Redesigning a minibinder against a HAD-family hydrolase

Target sequence, a haloacid dehalogenase (HAD) domain protein hydrolase from Chloroflexota, possibly one domain of the full protein: MKRLVLWDVDGTLLSTDGIAANAMRTALRRLVGPEVQIERTSYAGKTDWQIVRESLPSIDEEAINCQLREFIALYVAELTAQREALIARSTVFAGVVEALQRLTDIAYQAPLTGNVAAAAKIKLECTGLLPWLDIEAGAYGDDHFDRLALPPIAVARATARYRHTFNHTDVVIIGDTPRDIACGKAFGARTVAVATGPFSLTELAAHQPDALLPDLRDTDAVLRAVLG

Starting binder, a minibinder of 89 residues: MSEEDRRRLYVALAGLAALLLPPEDAREFEREYREAGDDEDVEDLDLREFLSDDEYAVARTFYESLPPGLREKFLRGVAKLIRFRRRKQ

The HAD family is a large group of enzymes, many of which remove phosphate groups. The site on this target has three parts. An acidic loop carries D142, D143, H144 and D146. Next to it, a mostly nonpolar helical surface runs through L148, A149, P152, I153, V155, A156, T159 and A160. Beyond that lie R163, T165, F166 and H168, with A186, F187 and G188 close by. The binder's helix 1 covers the acidic loop and the nonpolar surface, helix 2 reaches H144, and helix 3 spans A156 to H168 and F187.

Every effect on binding described here is a computed estimate, not a laboratory result, and the structures are models too. Each design alters the best binder so far, called the reference, and replaces it only if its predicted binding is better.

Design 1 combines R7Q, A14E and E30Q. In the reference, R7 on helix 1 forms a salt bridge with the target's D146 and rests against L148. A14, on the same helix, only just reaches H144, while E30 on helix 2 hydrogen-bonds to H144. R7Q/A14E/E30Q — predicted call: much worse. The reference stays. The model gives no reliable placement for the new side chains. Neutral glutamine cannot form R7's salt bridge, which may contribute, but the three replacements are not separated.

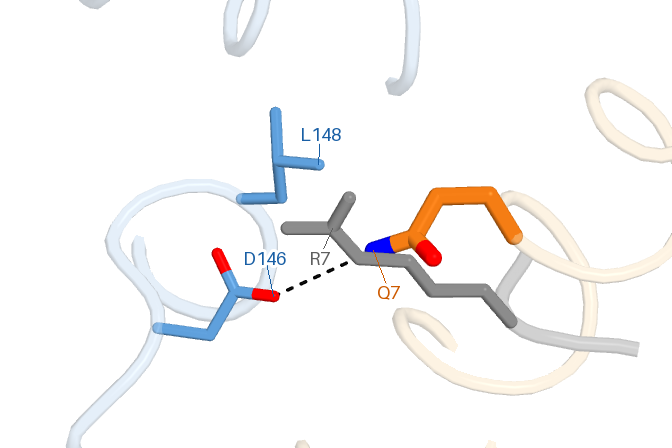
Close-up of R7Q near target residues D146 and L148, with the old side chain in gray, the new one in orange and the target's residues in blue. The close-ups each come from a single predicted structure, whose polar contacts are dashed; the text goes by what most predictions agree on, which may be fewer bonds.

Design 2 combines A14P on helix 1 with S65Y on helix 3. A14 has only slight contact with H144, and S65 sits against H168. Assessed A14P/S65Y; the binder is predicted to underperform the reference by a wide margin, and is set aside. Y65 does gain contacts with F187 and G188, including a hydrogen bond to the backbone of G188, and P14 touches A149. However, R7 loses its salt bridge with D146, R8 its hydrogen bond to the backbone of A186, and A57 its contact with T165. Proline is a poor fit inside a helix, so A14P may have shifted helix 1.

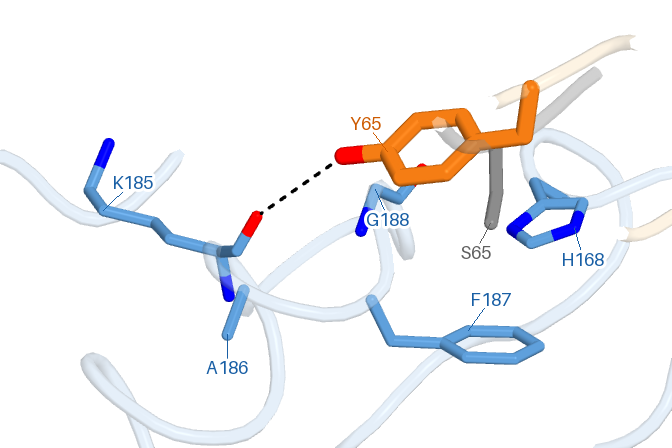
Close-up of S65Y with target residues H168, K185, A186, F187 and G188.

Design 3 places F62L, E64W and S65E together on helix 3. F62 packs against P152, V155 and F187, E64 lies at the edge of H168, and S65 rests on H168. The predicted outcome of F62L/E64W/S65E for engagement of the target is a large loss, so the reference is unchanged. No dependable pose emerges for any of the three. A large tryptophan and a new charge arrive in a closely packed stretch, which may be hard to accommodate, though the blame cannot be divided.

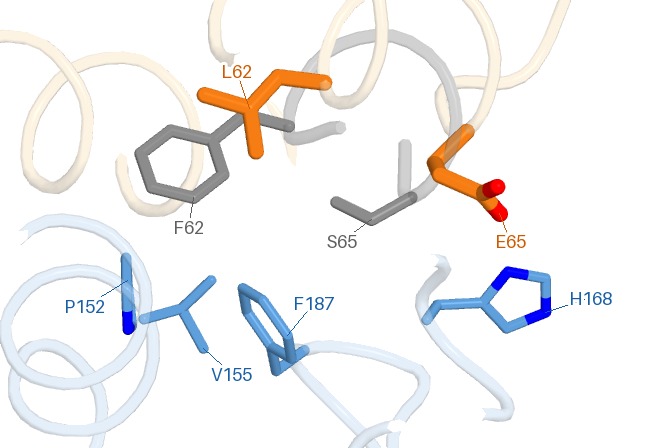
Close-up of S65E and F62L with target residues P152, V155, H168 and F187.

Design 4 is a single replacement, V58Y. V58 lies midway along the contacting face of helix 3, against A156 and T159. The likely effect of V58Y is that predicted binding gets much weaker, and the reference stays. Y58 has no trustworthy placement. Because nothing else changes, the loss belongs to this position, and the simplest inference is that tyrosine is too large for the space valine occupies.

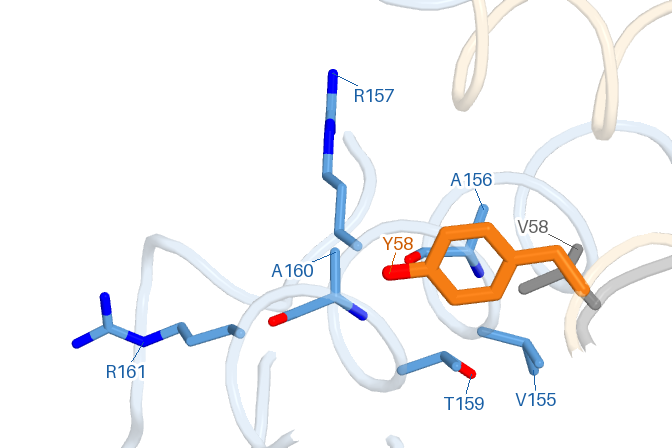
Close-up of V58Y, laid onto the earlier design's pose, with target residues V155, A156, R157, T159, A160 and R161.

Design 5 pairs L19E on helix 1 with A57V on helix 3. L19 skims A156 and A160, and A57 packs on T165. L19E/A57V — predicted call: much worse. The reference is kept, and neither new side chain is placed with confidence. Glutamate puts a charge beside two alanines that offer it no partner, a plausible source of trouble, but A57V may share in the loss.

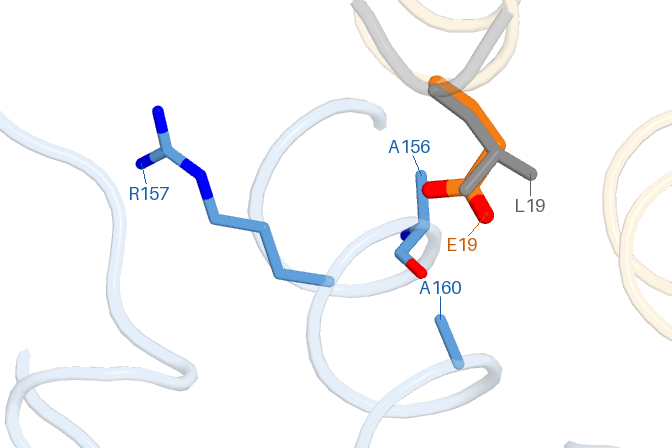
Close-up of L19E, laid onto the earlier design's pose, with target residues A156, R157 and A160.

Design 6 joins V11F on helix 1 to F62L on helix 3. V11 packs on L148 and A149, and F62 on P152, V155 and F187. Assessed V11F/F62L; the binder is predicted to outperform the reference, and becomes the new one. F11 keeps both of V11's contacts and adds H144 and D146, while L62 gives up V155. Elsewhere, the backbone of E64 now hydrogen-bonds to H168, and S65 reaches F187. The wider surface of phenylalanine probably helps, although the pair was changed together.

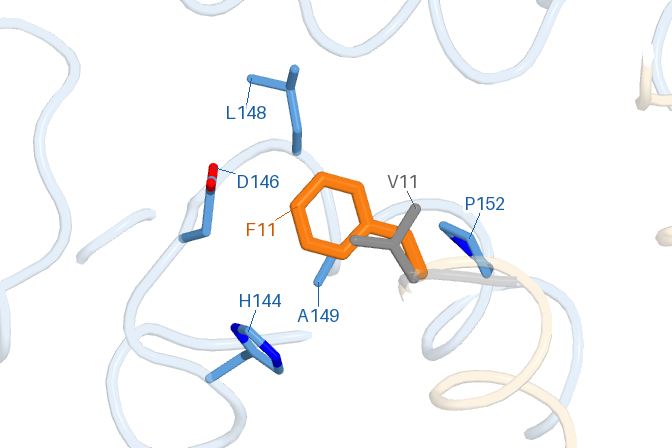
Close-up of V11F with target residues H144, D146, L148, A149 and P152.

Design 7 brings G15M, E30H and S65L onto this new reference. G15 on helix 1 lies close to P152, I153 and A156 with little real contact. E30 hydrogen-bonds to H144 and packs against it, and S65 touches H168 and F187. The predicted outcome of G15M/E30H/S65L for engagement of the target is a large loss, and the reference remains. None of the new side chains settles into a credible pose. Methionine adds a long side chain where glycine had none, so crowding is one possible reason among several.

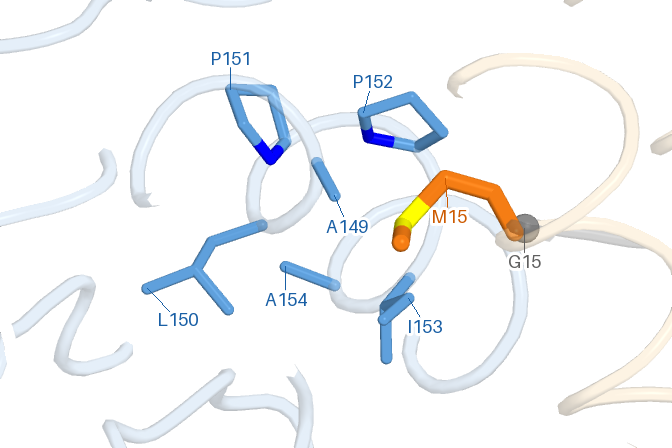
Close-up of G15M, laid onto the earlier design's pose, with target residues A149, L150, P151, P152, I153 and A154.

Design 8 tests A12M on helix 1 with T61K on helix 3. A12 grazes P152, while the side chain of T61 hydrogen-bonds to the backbone of F166. The likely effect of A12M/T61K is that predicted binding gets much weaker, so the reference is retained. The model cannot place either residue reliably. Lysine is longer than threonine and charged, which may not suit this spot, but A12M is not ruled out as a cause.

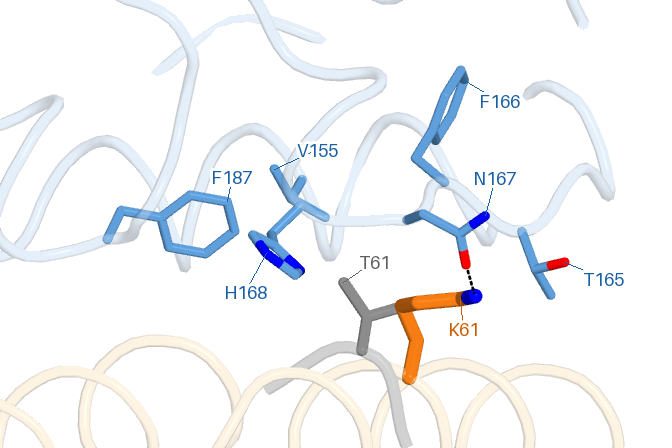
Close-up of T61K with target residues V155, T165, F166, N167, H168 and F187.

Design 9 returns to the same helix 3 position alone, with T61S. The replacement keeps the hydroxyl group that lets T61 bond to the backbone of F166. T61S — predicted call: much worse. The reference is not replaced. S61 holds that hydrogen bond and even adds one to T159, so its own contacts do not explain the result. The model does show losses nearby: D54 no longer packs on A160 or R163, and A57 leaves T165.

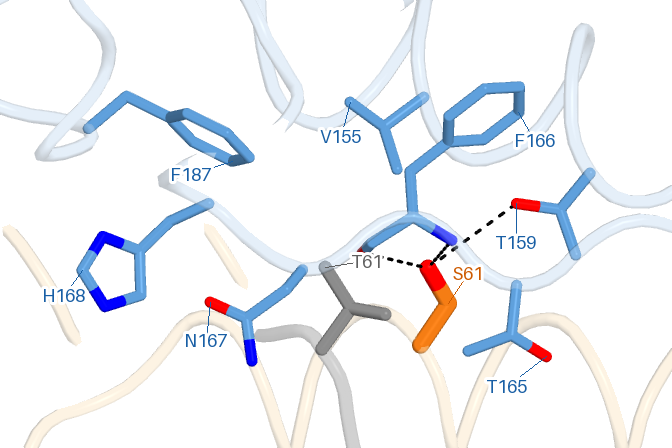
Close-up of T61S with target residues V155, T159, T165, F166, N167, H168 and F187.

Design 10 combines E30K on helix 2 with V58N on helix 3. E30 bonds to and packs on H144, and V58 lies against A156 and T159. Assessed E30K/V58N; the binder is predicted to fall far short of the reference, which stays. Both new residues lack a dependable pose. E30K reverses the charge facing H144, and V58N puts a polar group against A156. Either could hurt, and the design does not tell them apart.

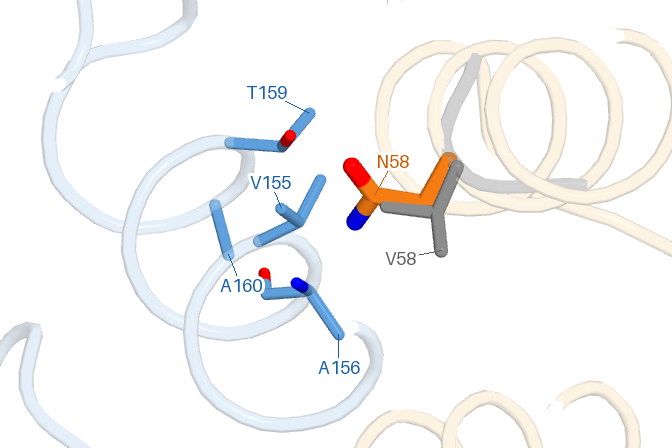
Close-up of V58N, laid onto the earlier design's pose, with target residues V155, A156, T159 and A160.

Design 11 is A18M alone. A18 is on the inner face of helix 1, packed against I153. The predicted outcome of A18M for engagement of the target is no real change, so the reference is left as it was. M18 keeps the contact with I153. Nearby, the side chain of R27 gains a hydrogen bond to the backbone of D142 and moves away from the like-charged R69. The longer nonpolar side chain appears to be tolerated here.

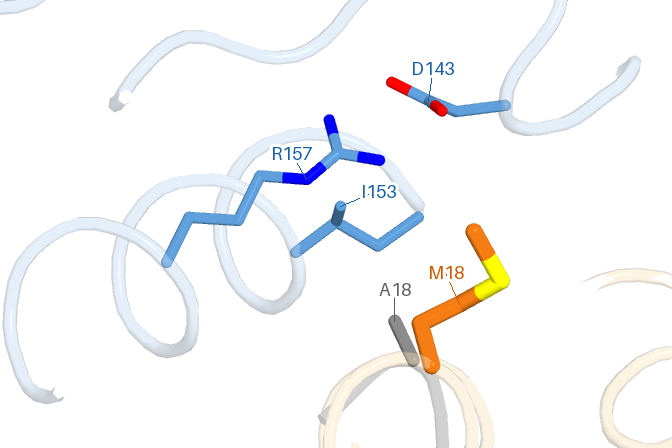
Close-up of A18M with target residues D143, I153 and R157.

Design 12 combines F11Y, E30L and A57T, one on each contacting helix. F11 packs on H144, D146, L148 and A149, E30 bonds to H144, and A57 sits on T165. The likely effect of F11Y/E30L/A57T is that predicted binding gets much weaker, and the reference holds. Y11 gains a hydrogen bond to D146 but leaves H144. L30 hardly meets H144, T57 shifts to T159, and R7 loses its salt bridge with D146. Leucine cannot replace glutamate's hydrogen bond, one likely cost among the three changes.

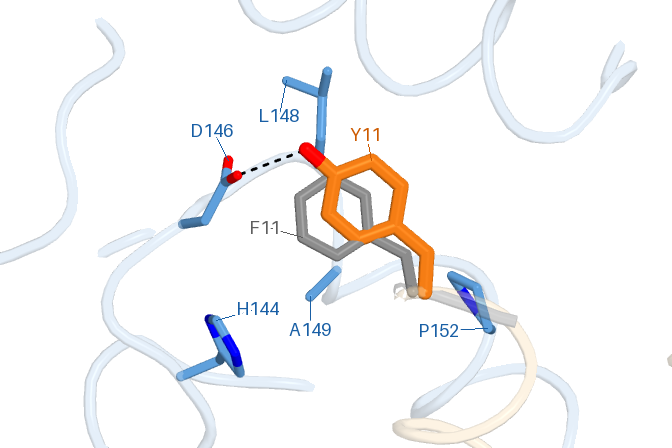
Close-up of F11Y with target residues H144, D146, L148, A149 and P152.

Design 13 makes R7E, F11A and T61Y together. R7 pairs with D146, F11 covers H144, D146, L148 and A149, and T61 bonds to the backbone of F166. R7E/F11A/T61Y — predicted call: much worse. The reference stands, and no new side chain has a convincing position. R7E sets a negative charge where a positive one faced D146, so repulsion is a reasonable inference, though all three contacts were disturbed at once.

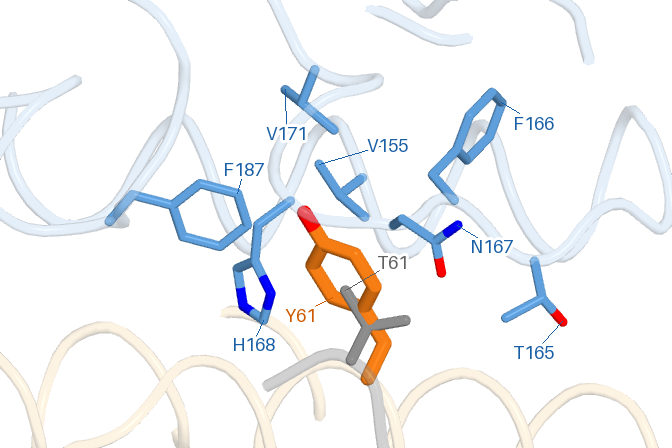
Close-up of T61Y with target residues V155, T165, F166, N167, H168, V171 and F187.

Design 14 revisits G15M, now with E30S and A57Y. As before, G15 lies near P152, I153 and A156, E30 engages H144, and A57 packs on T165. Assessed G15M/E30S/A57Y; the binder is predicted to do much worse than the reference, which is kept. The model offers no firm pose for the replacements. Both M15 and Y57 put bulk where small residues sat, so crowding is again plausible but not isolated.

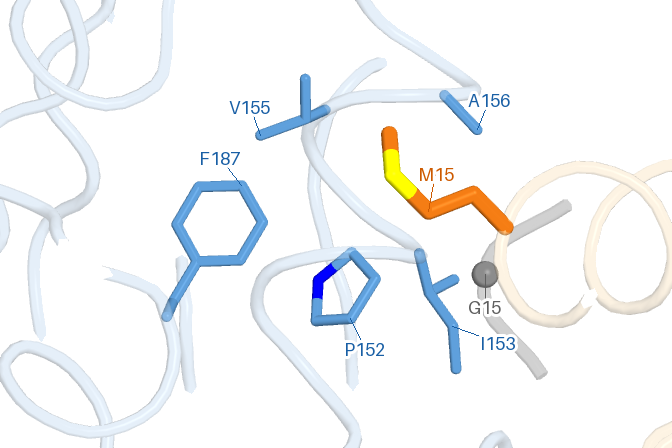
Close-up of G15M with target residues P152, I153, V155, A156 and F187.

Design 15 changes that glycine alone, as G15E. G15 faces the nonpolar P152, I153 and A156 at close range. The predicted outcome of G15E for engagement of the target is a large loss, and the reference does not change. E15 finds no reliable placement. Here the loss can be assigned to the position itself: a larger, charged side chain against a nonpolar surface is a likely reason.

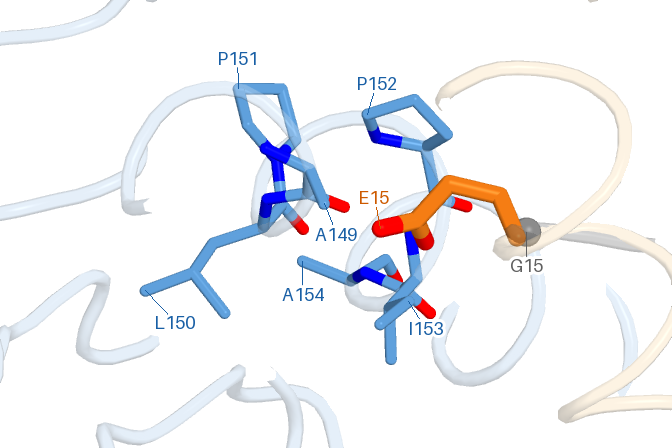
Close-up of G15E, laid onto the earlier design's pose, with target residues A149, L150, P151, P152, I153 and A154.

Design 16 combines D44E, L62F and E64K. D44 is in a loop without lasting target contact, L62 packs on P152 and F187, and the backbone of E64 hydrogen-bonds to H168. The likely effect of D44E/L62F/E64K is that predicted binding gets neither stronger nor weaker, so the reference stays. F62 recovers V155, but S65 drops F187. K64 keeps the bond to H168, as might be expected of a bond made by the backbone rather than the side chain.

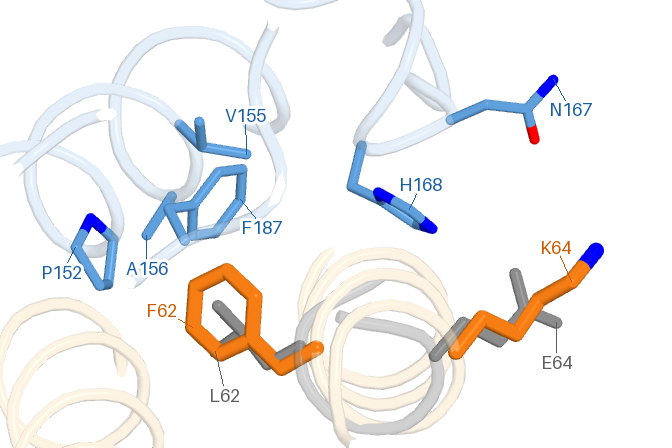
Close-up of L62F and E64K with target residues P152, V155, A156, N167, H168 and F187.

Design 17 is V58A alone, trimming the helix 3 residue that packs on A156 and T159. V58A — predicted call: better. It becomes the new reference. A58 still touches both A156 and T159, and L19 now packs on A160. Other contacts disappear: A57 with T165, T61 with the backbone of F166, and L62 with F187. The contact list alone therefore does not account for the gain. A smaller side chain may let the helices sit more comfortably.

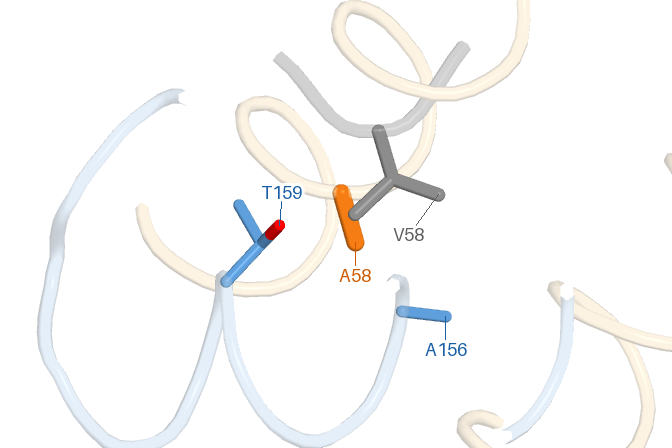
Close-up of V58A with target residues A156 and T159.

Design 18 adds A14V, A18M and R60E to that reference. A14 has marginal contact with H144 and I153, A18 packs on I153, and R60 on helix 3 has no steady target contact. Assessed A14V/A18M/R60E; the binder is predicted to outperform the reference and takes its place. V14 now packs on I153, M18 reaches D143 as well as I153, and E60 only skims T165. More nonpolar surface against I153 is the likeliest help, but the three contributions are not separated.

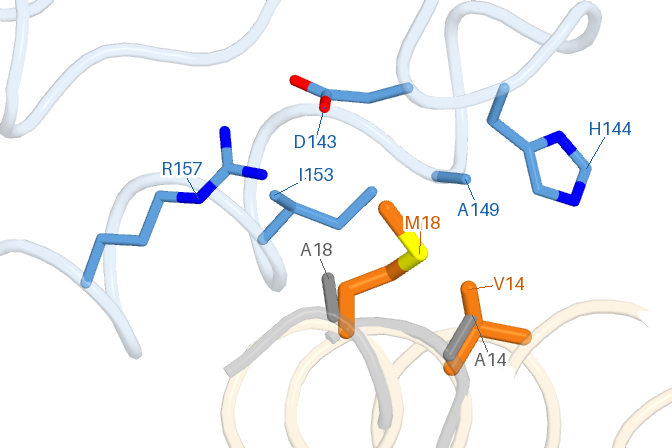
Close-up of A18M and A14V with target residues D143, H144, A149, I153 and R157.

This last binder is the best overall, with predicted binding far stronger than the starting design's. It carries V11F, A14V, A18M, V58A, R60E and F62L.

Final binder: MSEEDRRRLYFALVGLAMLLLPPEDAREFEREYREAGDDEDVEDLDLREFLSDDEYAAAETLYESLPPGLREKFLRGVAKLIRFRRRKQ

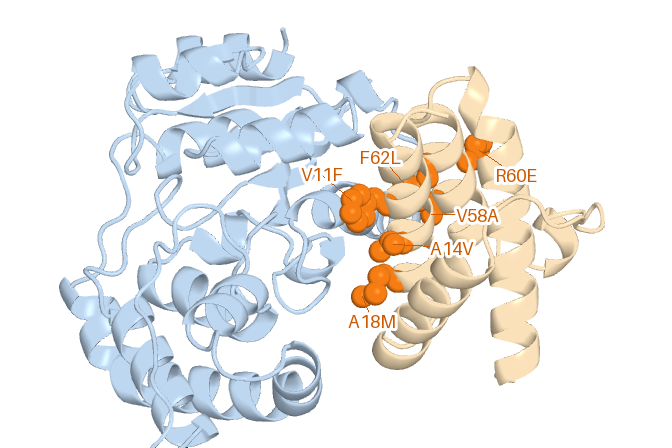
The whole final complex, with the target in pale blue, the binder in pale orange and the side chains that differ from the start shown as orange spheres.

What does this target want from a binder? Along helix 1, the predictions favor nonpolar side chains matched to the space available. Phenylalanine at 11 covers D146, L148 and A149; tyrosine and alanine there appear only in losing combinations. Valine at 14 and methionine at 18 meet I153, and L19 packs on A156 and A160. Position 15 should stay glycine: glutamate fails alone, and methionine fails in both combinations that include it.

The polar edge calls for matched partners. E30 bonds to H144, and all five substitutes tried there belong to much weaker designs, though never alone. R27 bonds to the backbone of D142, E24 pairs with R69, and D54 pairs with R163. A basic residue at 7 suits D146 in the earlier models, but that salt bridge is not among the final contacts, so its value is less certain.

On helix 3, position 58 favors a small side chain: alanine improves on valine, while tyrosine is much worse. Threonine at 61 is best left alone, since even serine is costly. Position 62 accepts leucine or phenylalanine. Larger residues at 57 and replacements of S65 appear only in losing combinations, a caution rather than proof. Overall, the predictions advise against bulk or charge pressed into the tight nonpolar center, and against giving up the polar partners around it.